Reshaping a minibinder against a Chloroflexota 4VR domain protein

The target, a 4-vinyl reductase (4VR) domain-containing protein from Chloroflexota: MKGIIFKLFEEYTENALGREVLTEAKRRCGLEKAIFLATSSYPDEQLFSLVKAVAEVAQKSVDEVLYECGKYAIKPLSEIYSPFFRAESAKDFLKKMDRVHVSMTRSLPDARPPRFTYREPSERELVIVYRSPRRLCTFAKGLIAGVAEYFQEQITVEEKHCMKQGHPACELHLTFGET

The starting binder, 64 residues with three helices: NDEFKKVLKFMKKEIDEAAKESDNPEDVKIAKKIYDKMVKALKNGDDDEAFIYLMYYIFYLLFF

Predicted starting complex, target first:
């Protein structure tokens, strides 16, 4: 995980659940003195241990905390990286990510970009398939909900789990509702 | 334009902090490569290409 995910999670926890929840959760994980640098990599299990601790202290499920964090993250990202969010609609924005993935795979192959596949079954639908642990699927659904809120649109998300080359994958079926 | 210029300053700050403080010097290598490509695109006046590299940077931070 990149440190930006940890920073966004800390910010979500403090603002939505309270500083006391964050302080206790970090104590349980031995992260009291941890400083997360946005572009640095940290062990995935370090994040999931912190998420679990926050969920326990706040008396929420892990899935609820991951979803809410994902939804929270869009606003601060849009304030820092505002050109990134230039699009005519939520669907347009998400389709631009497919073009980025293709271009990044060609121009930066040594970066090992994550594998996303996009399908467009109809004008109001998008299917996104991405290799991820089940826990990150819930976070991705949160991000999509945040995108919907940012563009002031309705997006219904149906999650399926599948195996891609022997690995778990998220299959997210998006339906774009009202404009 | 000023919006891309502000984002570049923020990206450089993030990369420089990680280069100075990180235990893993490989952490900044890809981010720095993306940053340099974005700078080159803007110098060439290709805002569409610069936008693509900004999308690479965010995608890299969120999903890697």
């Amino acid at each position: 995980m990149k440190g930006i995910i940890f920073k966004l999670f800390e910010e979500y926890t403090e603002n939505a659940l309270g500083r006391e929840v964050l302080t206790e959760a970090k104590r349980r994980c031995g992260l009291e003195k941890a400083i997360f640098l946005a572009t640095s990599s940290y062990p995935d299990e370090q994040l999931f241990s912190l998420v679990k601790a926050v969920a326990e202290v706040a008396q929420k499920s892990v899935d609820e905390v991951l979803y809410e964090c994902g939804k929270y993250a869009i606003k601060p990202l849009s304030e820092i990286y505002s050109p990134f969010f230039r699009a005519e609609s939520a669907k347009d924005f998400l389709k631009k990510m497919d073009r980025v993935h293709v271009s990044m795979t060609r121009s930066l192959p040594d970066a090992r970009p994550p594998r996303f596949t996009y399908r467009e079954p109809s004008e109001r639908e998008l299917v996104i398939v991405y290799r991820s642990p089940r826990r990150l699927c819930t976070f991705a659904k949160g991000l999509i909900a945040g995108v919907a809120e940012y563009f002031q649109e309705q997006i219904t998300v149906e999650e399926k789990h599948c195996m891609k080359q022997g690995h778990p994958a998220c299959e997210l079926h998006l339906t774009f509702g009202e404009t | 334009n000023d919006e891309f210029k502000k984002v570049l300053k923020f990206m450089k700050k993030e990369i420089d902090e990680a280069a100075k403080e990180s235990d893993n010097p490989e952490d900044v290598k890809i981010a720095k490569k993306i940053y340099d490509k974005m700078v080159k695109a803007l110098k060439n006046g290709d805002d569409d290409e610069a936008f693509i590299y900004l999308m690479y940077y965010i995608f890299y931070l969120l999903f890697f």

The binder's third helix lies along a largely hydrophobic site that includes target Leu77, Phe84, Val100, Met104 and Phe116. Its first helix crosses target Tyr81 to Arg86, while the end of that helix, the following loop and the start of the second helix meet a more polar target loop, Leu37 to Ser41. Nothing here is measured: structures and outcomes alike come from a prediction model.

1. The opening round combines p.Glu3Asp, p.Tyr57Phe, p.Phe59Pro and p.Leu61Ala. Binder Glu3 contacts target Ser82 and Pro83 and forms a salt bridge with Arg86. On the third helix, Tyr57 rests against target Thr39 and Tyr81, Phe59 against target Pro114 and Phe116, and Leu61 against target Ile4 and Thr39. With these replacements applied, predicted binding goes down sharply, and the starting design stays. The model cannot place this variant reliably. I suspect the proline, which would disturb the main contact helix, but the other changes may contribute.

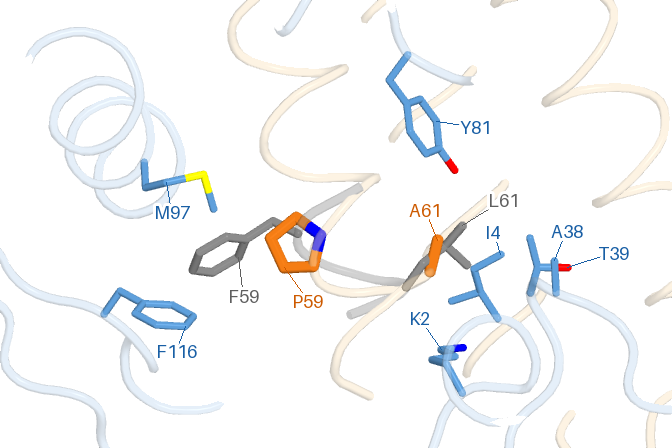
Binder p.Leu61Ala and p.Phe59Pro, with old side chains gray, new ones orange, and target residues including Ile4, Thr39 and Phe116 blue. In every panel, a dashed line is a polar contact in that particular model; the description keeps to bonds found in a majority of the models.

2. Next come p.Phe4Met and p.Ser22Gly. Binder Phe4 sits on target Pro83, and Ser22, in the loop, hydrogen-bonds to target Ser40. The variant is predicted to associate about as readily as the starting design and is not kept. Met4 still covers target Pro83. Gly22 loses its contact, but binder Asn24 now reaches target Ser40 and Ser41, which may compensate.

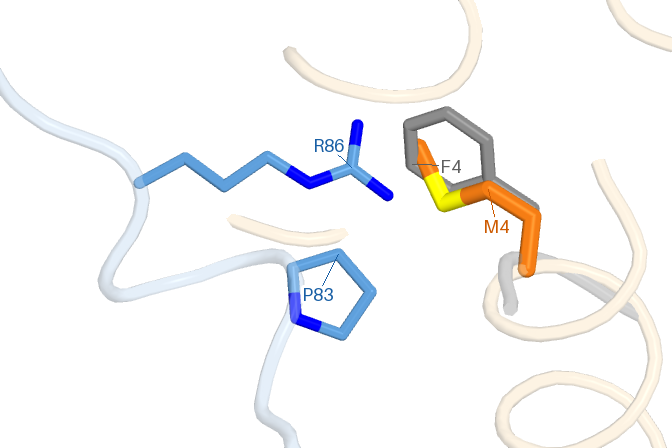
Binder p.Phe4Met beside target Pro83 and Arg86.

3. This round tries p.Glu3Thr, p.Asp27Glu, p.Ile30His and p.Phe64Val. Binder Glu3 pairs with target Arg86; on the second helix, Asp27 meets target Ser40 and Ser41, and Ile30 touches target Ala111. The terminal Phe64 covers target Met104 and Ala111 to Pro114. The set makes predicted binding weaker and is dropped. Thr3 trades its salt bridge for a hydrogen bond, and Val64 retains only target Pro113. These losses may outweigh Glu27's salt bridge to target Lys2 and His30's contact with target Leu108.

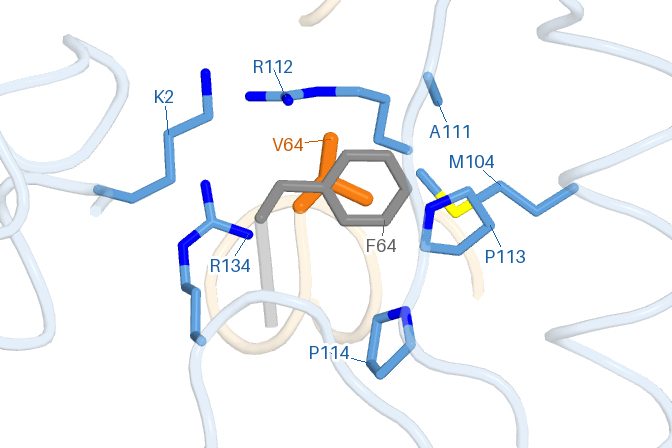
Binder p.Phe64Val with target Met104 and Ala111 to Pro114.

4. Here the replacements are p.Glu3Arg, p.Asp27Gln, p.Leu54Asp and p.Leu61Val. Binder Glu3, Asp27 and Leu61 have the contacts already described, and Leu54, on the third helix, lies against target Pro83 and Phe84. With these engineered in, the target is expected to find the binder a far looser partner, so none is kept. No dependable pose emerges. Plausibly, Asp54 puts a charge against a nonpolar patch, and Arg3 repels target Arg86.

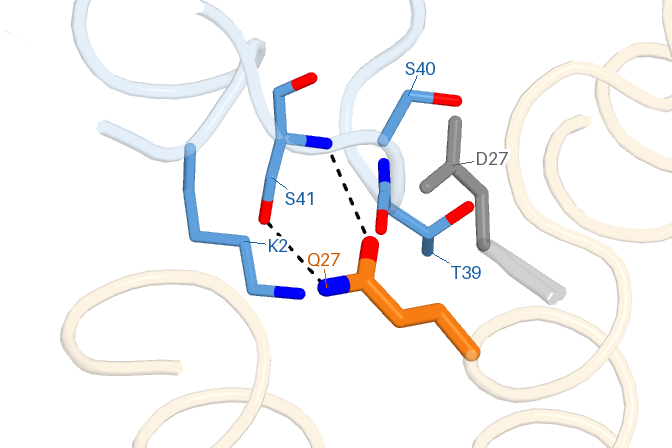
Binder p.Asp27Gln near target Lys2, Thr39, Ser40 and Ser41.

5. Two third-helix neighbours change, p.Met55Ala and p.Tyr56Met. Binder Met55 touches target Phe84, Lys96 and Val100. Tyr56 lies against target Val100, Ser103, Met104 and Leu108, with hydrogen bonds to Ser103 and Ser107. With the starting design as baseline, the pair raises predicted affinity and gives the best design so far. Ala55 still reaches target Phe84 and Val100, and Met56 keeps the tyrosine's packing without its hydrogen bonds. Nothing is added, so the contacts do not explain the gain; perhaps slimmer side chains let the helix seat more comfortably.

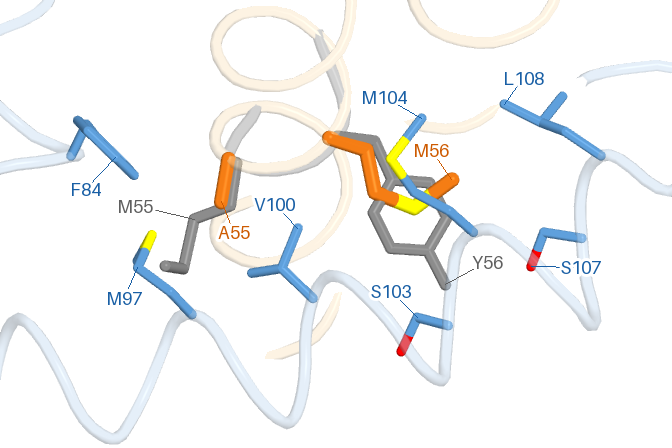
Binder p.Tyr56Met and p.Met55Ala with target Phe84, Val100, Ser103 and Met104.

6. The next set is p.Phe4Leu, p.Met11Glu, p.Tyr60Trp and p.Phe63Leu. On the binder's first helix, Phe4 covers target Pro83 and Met11 grazes target Tyr81. On the third, Tyr60 hydrogen-bonds to target Lys2, and Phe63 meets target Phe116 and Leu143. When the set is applied, modelled binding falls steeply, and it is discarded. Trp60 loses the hydrogen bond, and Leu63 no longer reaches target Leu143. Glu11 bonds to target Tyr81, but binder Phe10 loses its packing there. Poorer hydrophobic filling and a possibly buried charge could both be responsible.

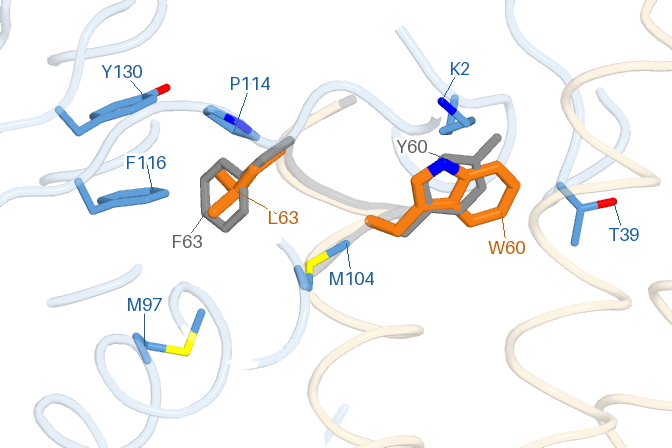
Binder p.Phe63Leu and p.Tyr60Trp with target Lys2, Thr39, Met104 and Phe116.

7. This round pairs p.Tyr60Gln with p.Leu62Met. Binder Tyr60 leans on and bonds to target Lys2, while Leu62 touches target Leu77. The variant is predicted to associate about as readily as the best design so far, which stays. Met62 extends into a hydrophobic pocket of target Ile5, Leu8, Leu77, Phe139 and Leu143, whereas Gln60 only brushes target Lys2 and Met104. A gain at one position may cancel a loss at the other.

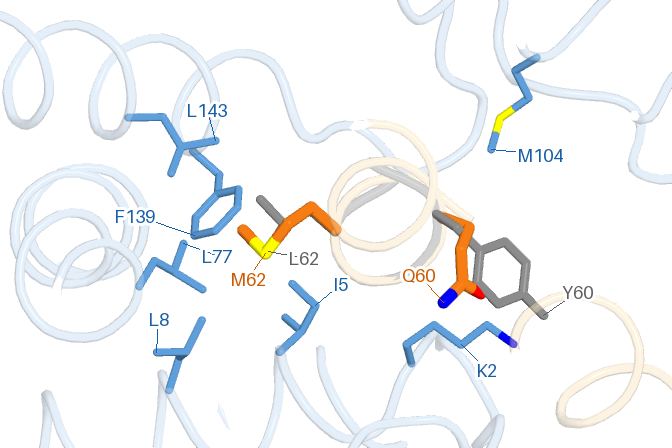
Binder p.Leu62Met and p.Tyr60Gln with target Lys2, Ile5, Leu8, Leu77 and Phe139.

8. Now p.Leu62Met comes with p.Ala18Thr. Binder Leu62 again starts against target Leu77, and Ala18, on the first helix, scarcely reaches target Leu37, Thr39 and Ser40. The pair makes predicted binding stronger, and both are carried forward. Met62 contacts target Ile5, Leu8, Leu77 and Phe139, this time with binder Tyr60 retained. Thr18 rests on target Leu37 and hydrogen-bonds to target Thr39. A flexible nonpolar chain seems to suit the pocket and a hydroxyl the polar loop, though neither is tested alone.

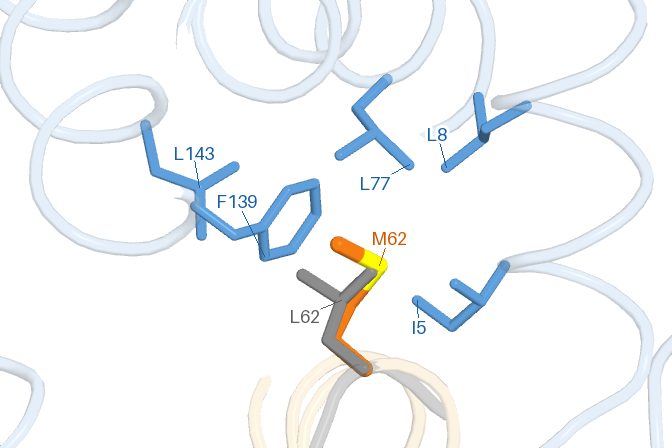
Binder p.Leu62Met among target Ile5, Leu8, Leu77, Phe139 and Leu143.

9. At the amino terminus we have p.Glu3Pro and p.Phe4Tyr. Both original residues touch target Pro83, and binder Glu3 also bonds to target Ser82 and Arg86. With these built in, the target is expected to find the binder an essentially unchanged partner, and they are not adopted. Tyr4 preserves the ring contact, but Pro3 loses the polar interactions, suggesting that they contribute little. Proline is also generally easier to accommodate at a helix's start than farther along it.

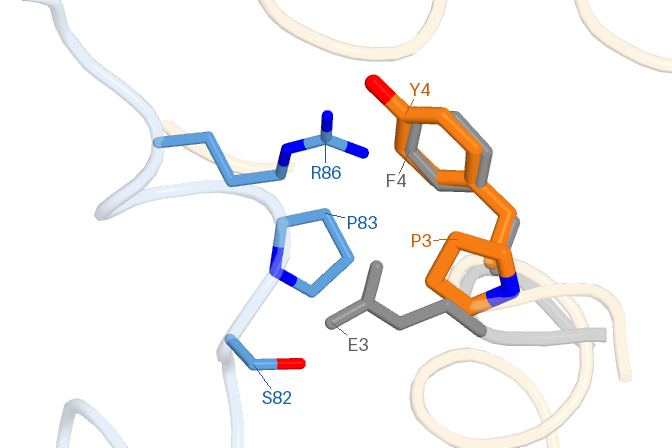
Binder p.Glu3Pro and p.Phe4Tyr beside target Ser82, Pro83 and Arg86.

10. Next are p.Ile52Leu and p.Phe64Asn. Binder Ile52, on the third helix, grazes target Ser103. Phe64 covers target Met104 and Ala111 to Pro114, with its backbone bonded to target Arg134. Against the best design so far, the pair keeps computed affinity near baseline and is left behind. Leu52 meets target Val100 and Ser103, Asn64 bonds to the backbone of target Ala111 and Arg112, and binder Lys33 gains a salt bridge to target Asp110. These contacts may offset the lost aromatic packing.

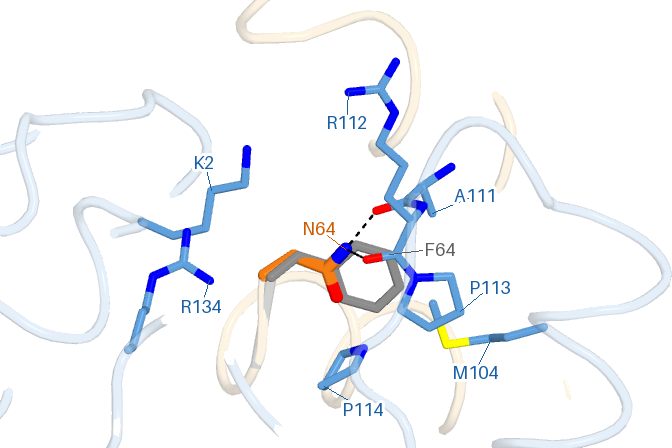
Binder p.Phe64Asn with target Met104, Ala111, Arg112 and Arg134.

11. This round combines p.Lys6Arg, p.Asn24Ser, p.Phe51Ile and p.Phe59Asp. Binder Lys6, on the first helix, and Asn24, in the loop, make no persistent target contact. Phe51 touches target Pro83, Phe84 and Lys96, and Phe59 now lies against target Val100, Met104 and Phe116. With all four applied, predicted binding goes up, and they are kept. Arg6 hydrogen-bonds to target Ser82, Ser24 bonds to the backbone of target Ser41, and Ile51 retains target Pro83. Asp59 sits among target Met97, Val100 and Met104 and hydrogen-bonds to target His101. That histidine may make a carboxylate acceptable in such nonpolar surroundings, but the credit belongs to the set.

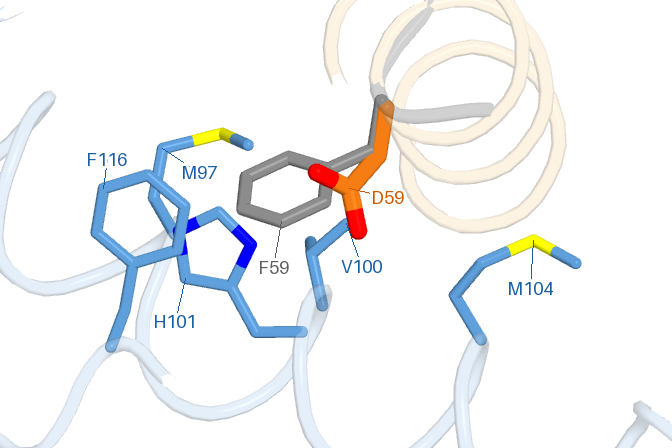
Binder p.Phe59Asp with target Met97, Val100, His101, Met104 and Phe116.

12. The second helix receives p.Lys29Arg and p.Lys37Arg. Neither binder lysine consistently touches the target. The variant is predicted to associate about as readily as the best design so far and is not kept. Arg29 remains unengaged and Arg37 just brushes target Ser107, so preserving charge at the periphery probably changes little.

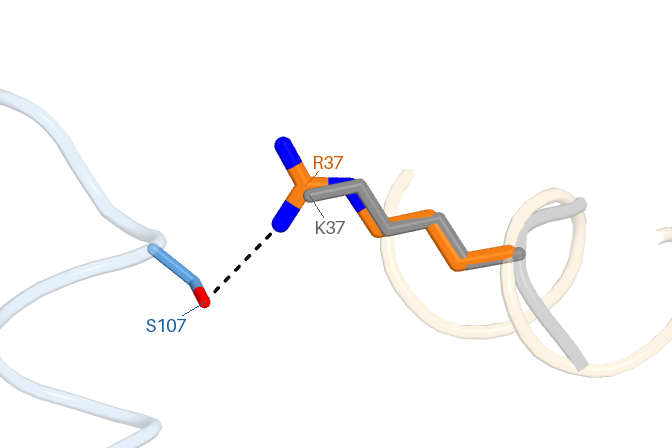
Binder p.Lys37Arg near target Ser107.

13. Here p.Ser24Gly accompanies p.Leu54Lys. Binder Ser24 bonds to the backbone of target Ser41, and Leu54 nestles against target Tyr81, Pro83 and Phe84. The pair makes predicted binding much weaker and is rejected. Gly24 loses its bond, Lys54 keeps only target Pro83, and binder Phe4 and Arg6 lose their nearby contacts. As in round 4, a charge at position 54 accompanies a large loss, which suggests that this patch needs a nonpolar partner, although neither round isolates it.

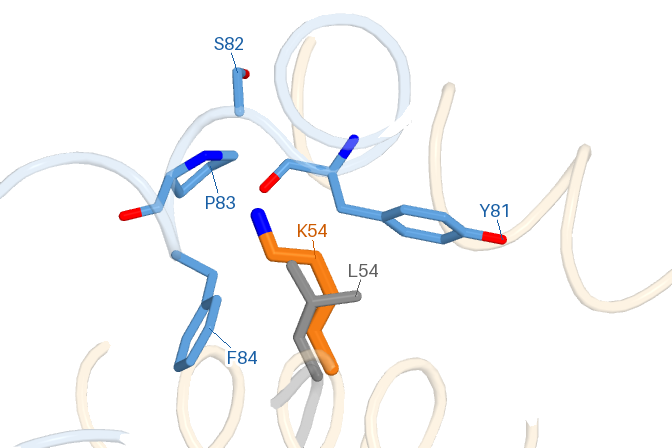
Binder p.Leu54Lys with target Tyr81, Ser82, Pro83 and Phe84.

14. The replacements are p.Glu3Asp, p.Glu14Gln, p.Ser24Val and p.Leu61Met. Binder Glu3 engages target Ser82, Pro83 and Arg86, and Glu14, on the same helix, engages target Ala38, Thr39 and Tyr81. Ser24 bonds to target Ser41, and Leu61 touches target Ile4 and Thr39. With these engineered in, the target is expected to find the binder a looser partner, so they are dropped. Gln14 and Met61 preserve the old contacts, with Met61 adding target Ala38. Asp3 keeps only its salt bridge, and both Val24 and binder Asp27 lack bonds to the backbone of target Ser41. A weakened hold on that loop is a plausible cause.

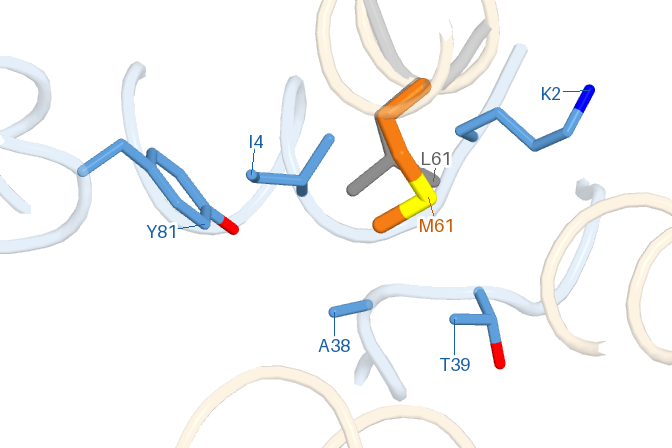
Binder p.Leu61Met with target Ile4, Ala38 and Thr39.

15. This round tests p.Thr18Gln and p.Glu26Trp. Binder Thr18 fits against and hydrogen-bonds to target Thr39 and Ser40, including the Ser40 backbone. Glu26, on the second helix, skims target Pro109. Relative to the best design so far, the pair lowers predicted affinity and is not kept. Gln18 retains the packing and the bond to target Thr39 but no longer bonds to Ser40, while Trp26 hardly reaches target Ala111. Glutamine may be too long for this close fit, and the tryptophan appears to offer little in return.

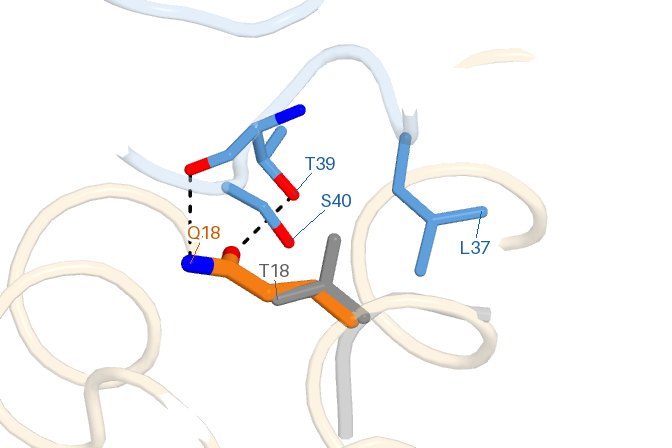
Binder p.Thr18Gln beside target Leu37, Thr39 and Ser40.

The best design overall comes from round 11 and carries p.Lys6Arg, p.Ala18Thr, p.Asn24Ser, p.Phe51Ile, p.Met55Ala, p.Tyr56Met, p.Phe59Asp and p.Leu62Met. It is predicted to bind far better than the start, with a confidently modelled interface.

Its sequence: NDEFKRVLKFMKKEIDETAKESDSPEDVKIAKKIYDKMVKALKNGDDDEAIIYLAMYIDYLMFF

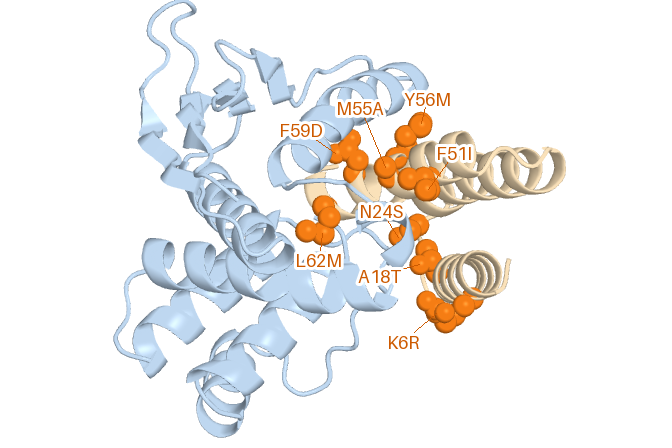
The whole final complex, with the target pale blue, the binder pale orange and side chains that differ from the start as orange spheres.

For this target, the predictions favor an unbroken third helix with a mostly nonpolar face. Binder Leu54 and Ile58 cover target Tyr81 and Phe84, Met62 reaches the pocket around target Leu8 and Phe139, and Phe63 meets target Phe116 and Leu143. Bulk is not wanted everywhere: small Ala55 and flexible Met56 are favored together, and position 59 accepts an aspartate that can bond to target His101. Binder Tyr60, against target Lys2, seems worth keeping.

Along target Thr39 to Ser41, the predictions favor short hydrogen-bonding side chains, as in binder Thr18, Ser24 and Asp27. Binder positions 3, 4, 29, 37 and 64 look more forgiving, at least in some combinations. The things to avoid, all inferred from replacements made in groups, are a charge at 54, a proline within the third helix, a long side chain at 18 and the loss of hydrogen bonds to the backbone of target Ser41.